The starting design was a 94-residue helical minibinder directed at SsrA-binding protein from Borreliella burgdorferi. All structures and binding outcomes described here were computed rather than measured.

Target sequence: MNTNNLLLENKKAKFNYFIEEKISCGIVLKGTEVKSIKAKKLSFNNSFASIKKEELWLENLHVSKYKEGNIFNHDELRPRKLLIKKRELQRLKKFKEKEGYTLIPISFYLKKSIIKVEVGICKGKKLYDKREILKQKSIKKDLSREIKYK

Starting design: NSEKEEEEEENDENIQEFFILFEEFKDIIKAGKKKYIKQLKKMLKKLIIKFIKIAINMGDDEDDQEMLEQLLDLLIKIIIGFFKFLIKIKKENQ

Backbone model:
Amino acid sequence: MNTNNLLLENKKAKFNYFIEEKISCGIVLKGTEVKSIKAKKLSFNNSFASIKKEELWLENLHVSKYKEGNIFNHDELRPRKLLIKKRELQRLKKFKEKEGYTLIPISFYLKKSIIKVEVGICKGKKLYDKREILKQKSIKKDLSREIKYK
Amino acid sequence: NSEKEEEEEENDENIQEFFILFEEFKDIIKAGKKKYIKQLKKMLKKLIIKFIKIAINMGDDEDDQEMLEQLLDLLIKIIIGFFKFLIKIKKENQ
């Protein structure tokens, strides 16, 4: 029986992008990051994946520091290498050659006890999507004000 | 085949643990202090053992062979980095 457990989903990704395809990747983590991610202490914000020197990297992913970490605690925003088959990487490179495609983390989940990342091959929505992004920023400000309503 | 699935799951776990140790090793080497020599030796042994376990359970297809080459390259880099660290400490003790 498949026991994949969703840790966190990037809801903003479906709102801002057309997701054409998803790929499951491993991710290279520090021990303190494993603890934080399993506790769901991460944020997708403006994260994206990029291809550098035949490697796939996850950029701008925020993983909170582990409270019991010492001097070897992780940098919260450090780039993290994604583990992907060569065939899949070559496929992503072909999509990268086309304009308008972006690689976006869609979700983090557990496969047995192993943290996995689902990366989406995404195409940005049209100009109305930029207006929606600005609307989302305004909504975040309004939610801050609404916390006072009780 | 349930035995094959269990071997693949164990190998995935070994690969994840290899990378966790690899990242920790890099951080400790970066700190560059003599007091970490024993810890680095222990970690290097663990990295080698993890690599061997991974290699034994890997298949012969292109994806598995590429992963093994990648892990071997990382292991070689860590070994070289460790000996460069030892040389640096030896110079500082003169």

The binder's first helix supplied most of the interface. Its E9 formed a salt bridge with target K112, while E13 and Q16 lay against target I114. Further along, F19 met target V28 and L83, I20 met target V34, and E23 lay across target V28 and K30. Binder D27 paired with that same lysine and joined I28, A31 and the second helix's Y36 around target F72, an aromatic loop residue. On the third helix, D63 and E66 touched target K85 and K86, respectively.

The first variant, F19Y, left predicted binding about the same. Tyrosine rested on target V28 and L83 as phenylalanine had, suggesting that this hydrophobic patch accepted the added hydroxyl without profiting from it. The starting design was retained.

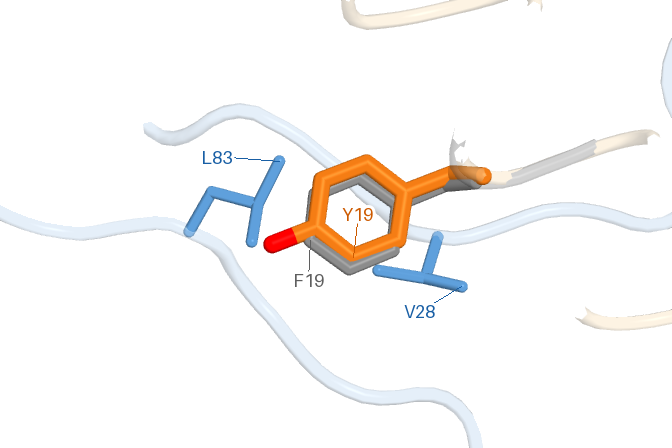
F19Y is shown beside target V28 and L83, with the old side chain gray, the new one orange and target residues blue. Only one of the repeated predictions is pictured each time, with dashes for its possible hydrogen bonds; the text follows the consensus of the predictions, so the two can differ.

Combining Q16L, E23V and D63V was predicted to weaken binding greatly. The original polar side chains had touched target I114, V28, K30 and K85, and with hydrophobic ones in their place the binder could not be positioned reliably. Removing two acids near lysines may have hurt, as may valine's low preference for helices, but no single replacement could be blamed.

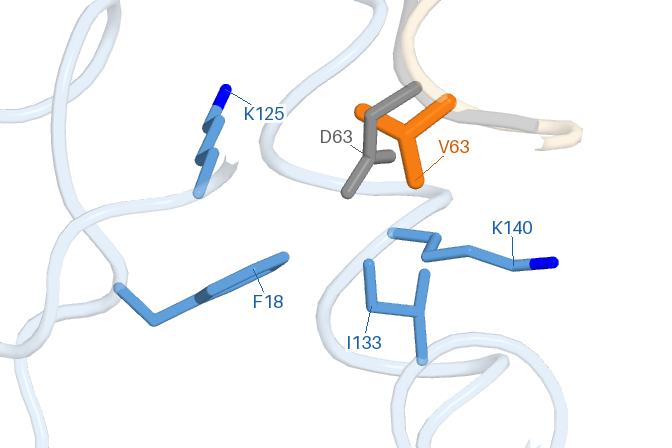
D63V is shown with target F18, K125, I133 and K140, the old binder overlaid on the new pose.

E66W, on the third helix, gave a slight predicted gain. Glutamate had touched only target K86, whereas tryptophan also reached K85 and L89, and binder E62 came against target K86. The broad indole ring probably helped by covering the leucine and the hydrocarbon stems of the lysines. This variant became the best design so far.

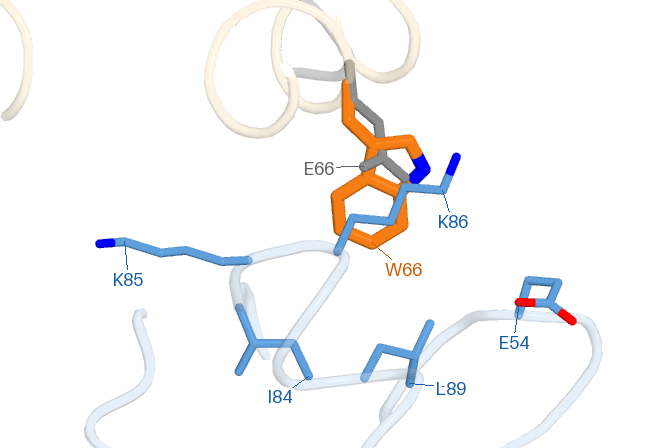
E66W is shown among target E54, I84, K85, K86 and L89.

Made on that design, F19Y, W66E and E69K together produced no appreciable predicted change. Binder Y19 kept the contacts with target V28 and L83, the restored E66 made no lasting contact, and position 69 stayed off the interface. New contacts from binder Y36 to target F72 and binder D63 to target R87 may have offset the missing tryptophan. The variant was not adopted.

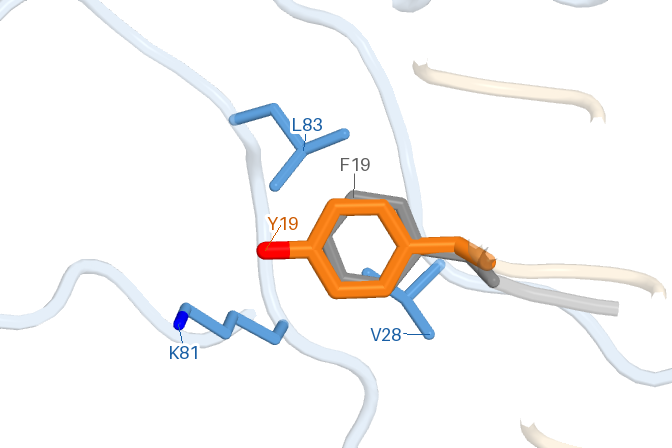
F19Y is shown with target V28, K81 and L83.

W66Y alone yielded a comparable predicted binder. Tyrosine touched target K86 but not K85 or L89, and binder E62 and D63 lost interactions with target K86. The thinner contacts did not explain the level result, though they cautioned against treating tryptophan as essential. W66 stayed.

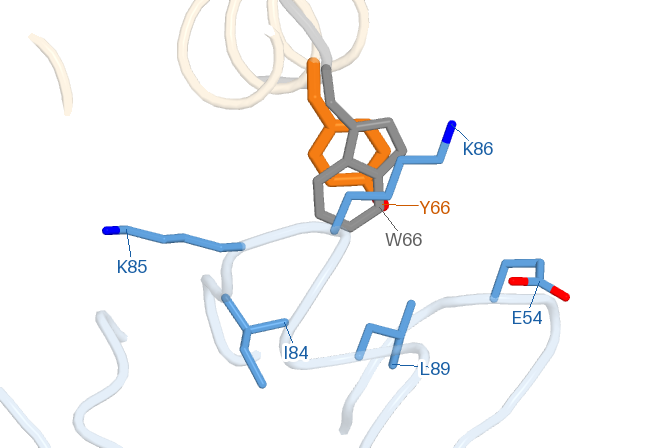
W66Y is shown near target K85, K86 and L89.

A variant carrying F19A, E23Q and I28F was a far poorer predicted binder. Before the replacements, binder F19 had covered target V28 and L83, E23 had formed a salt bridge with target R78, and I28 had touched target F72. Afterward there was no trustworthy pose. The lost ring, the lost charge or the added bulk could each have contributed.

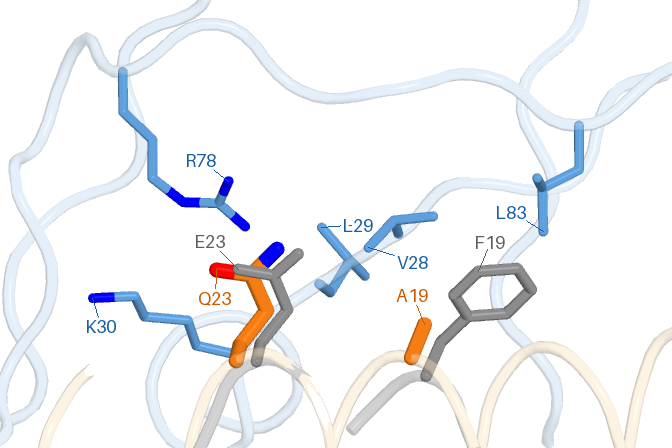
E23Q and F19A are shown with target V28, L29, K30, R78 and L83.

E9D with D27W brought a large predicted loss. Binder E9 and D27 had formed salt bridges toward opposite ends of the first helix, with target K112 and K30, and D27 had also touched target F72. Shortening one acid and exchanging the other for a bulky ring may have disturbed both pairings, but the new placement was too uncertain to tell.

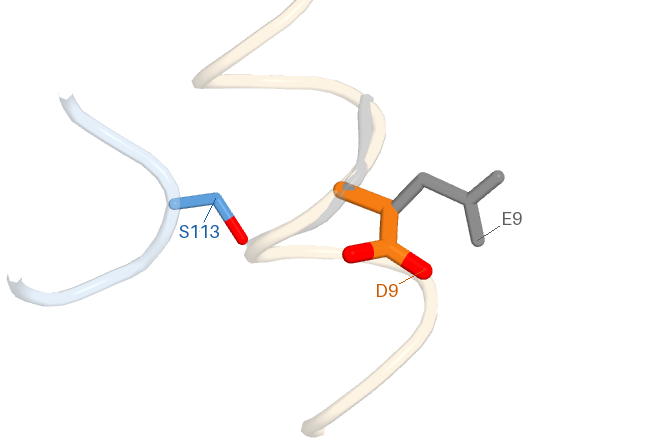
E9D is shown near target S113, with the old binder superimposed on the new pose.

With E9Y, D12N and D63W, predicted binding was essentially unchanged, although the binder shifted. Binder Y9 lay against target K112 and S113 without the former salt bridge, and N12 hydrogen-bonded to the backbone of target K111 and K112. Binder W63 only grazed target K116, whereas aspartate had engaged target K85, K86 and R87. A new salt bridge from binder E8 to target K112 may have helped balance the losses. None of these replacements was kept.

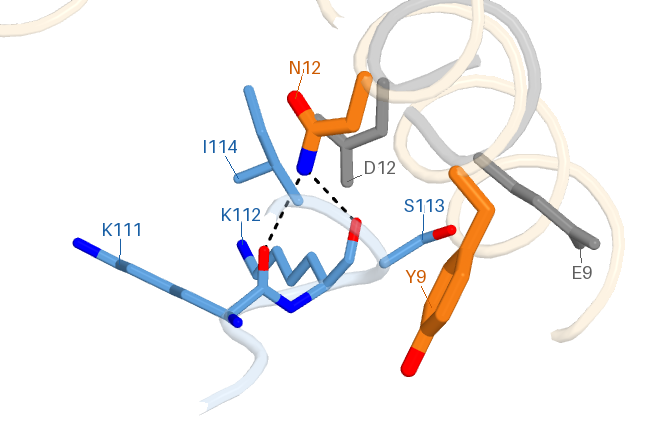
D12N and E9Y are shown with target K111, K112, S113 and I114, the old binder overlaid on the new pose.

Pairing K53M with W66D was predicted to weaken binding. Position 53, on the binder's second helix, had no persistent target contact in either form. The short aspartate at 66 touched target K86 but no longer K85 or L89, and binder D63 lost its hydrogen bond to the backbone of target K86. Reduced coverage was a plausible cause, although an effect of K53M could not be excluded.

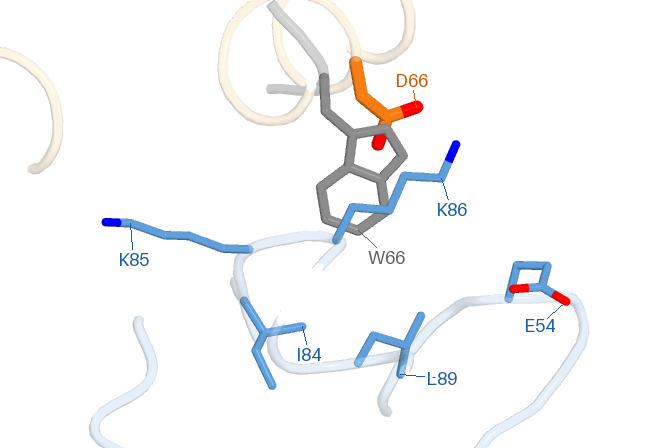
W66D is shown among target E54, I84, K85, K86 and L89.

I28V and Q39R together made a better predicted binder. The smaller valine preserved the contact with target F72, and arginine on the second helix brushed the same ring, where glutamine had made no stable contact. Binder Y36 also settled back against it. A better fit around target F72 was a reasonable inference, though the two replacements were not tested apart. Both were carried forward in the best design so far.

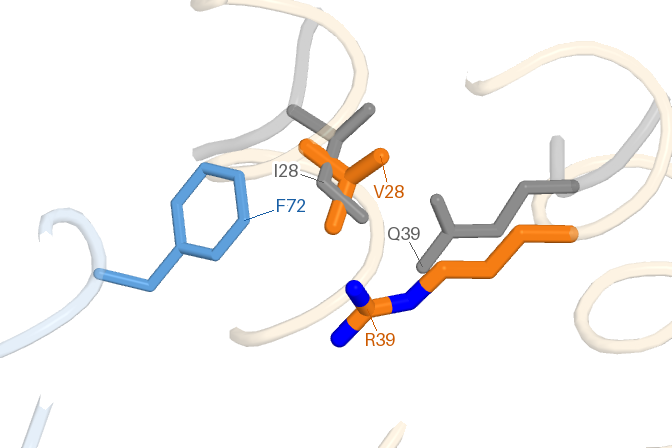
I28V and Q39R are shown beside target F72.

The combination of Q16A, E23W and D27Q was predicted to weaken binding sharply. Binder Q16 had rested on target I114, while E23 and D27 had paired with target R78 and K30. No dependable pose remained to inspect. Losing both acids opposite this basic surface offered one explanation, alongside tryptophan's bulk and alanine's short reach.

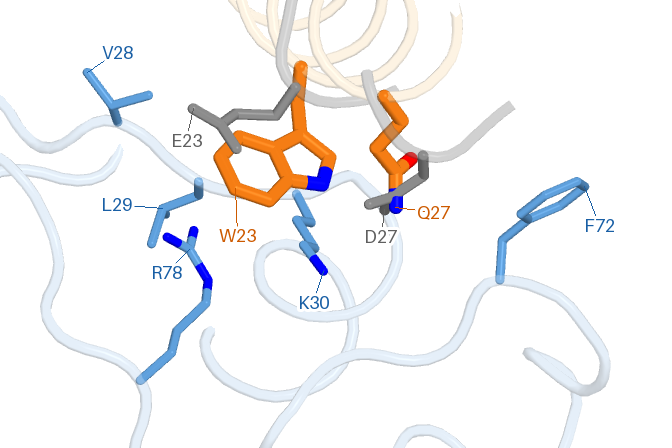
E23W and D27Q are shown with target V28, L29, K30, F72 and R78.

A variant with F19Y, K33E and L72R was predicted to strengthen binding. Binder Y19 touched target V28 and L83 as before, and neither binder position 33, in a loop, nor 72, on the third helix, held a target contact before or after. The contacts therefore did not explain the gain, and F19Y alone had been neutral in the starting design. All three replacements entered the best design so far.

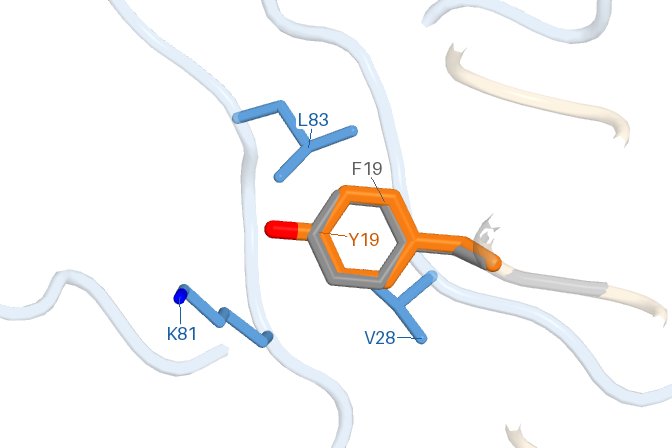
F19Y is shown next to target V28, K81 and L83.

Q16H with W66E resulted in a predicted loss. Histidine still touched target I114 but lacked glutamine's hydrogen bond to the backbone of target I115. Glutamate formed a salt bridge with target K86 while giving up K85 and L89, and binder E23 lost its pairing with target R78. Since W66E had been tolerated in an earlier combination, Q16H may have contributed, but it was not isolated. Neither was kept.

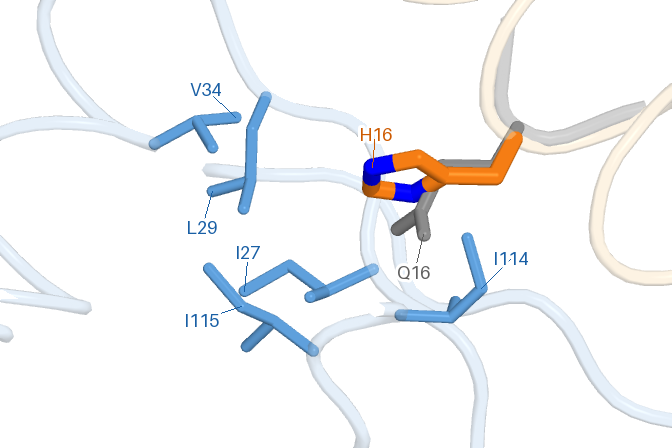
Q16H is shown with target I27, L29, V34, I114 and I115.

A31S made little difference to predicted binding. Alanine had sat against target F72, whereas the more polar serine only skimmed it. Elsewhere, binder E9 gained contact with target K112 and binder Q16 lost contact with target I114. The position appeared to tolerate either small residue, and alanine was retained.

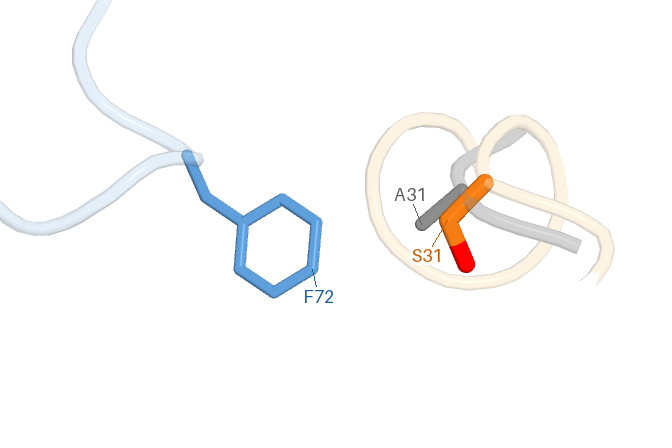
A31S is shown beside target F72.

The best design overall carried F19Y, I28V, K33E, Q39R, E66W and L72R. It was a far better predicted binder than the starting design, and its interface was modelled with moderate confidence.

Final design: NSEKEEEEEENDENIQEFYILFEEFKDVIKAGEKKYIKRLKKMLKKLIIKFIKIAINMGDDEDDQWMLEQLRDLLIKIIIGFFKFLIKIKKENQ

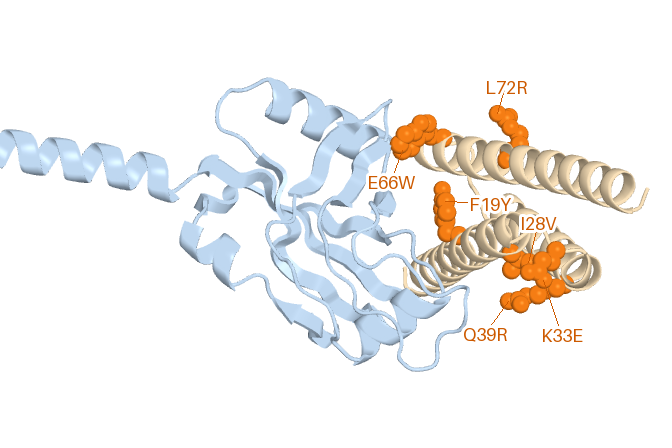
The final complex is shown with the target pale blue, the binder pale orange and side chains that differ from the start as orange spheres.

The predictions favored a first helix that combined hydrophobic contacts with acids facing the target's basic residues. That meant phenylalanine or tyrosine at binder position 19 over target V28 and L83, with binder E9, E23 and D27 opposite target K112, R78 and K30, and binder Q16 offering an amide to the backbone of target I115. Around target F72, they favored binder V28 together with R39, the ring of Y36 and a small residue at 31. On the third helix, they favored tryptophan at 66, with tyrosine about as good, while binder E62 and D63 paired with target K86 and R87. Combinations that put an acid at 66 brought no predicted benefit. The clearest thing to avoid was replacing binder E23 or D27: every large predicted loss removed at least one of them, although always alongside other replacements.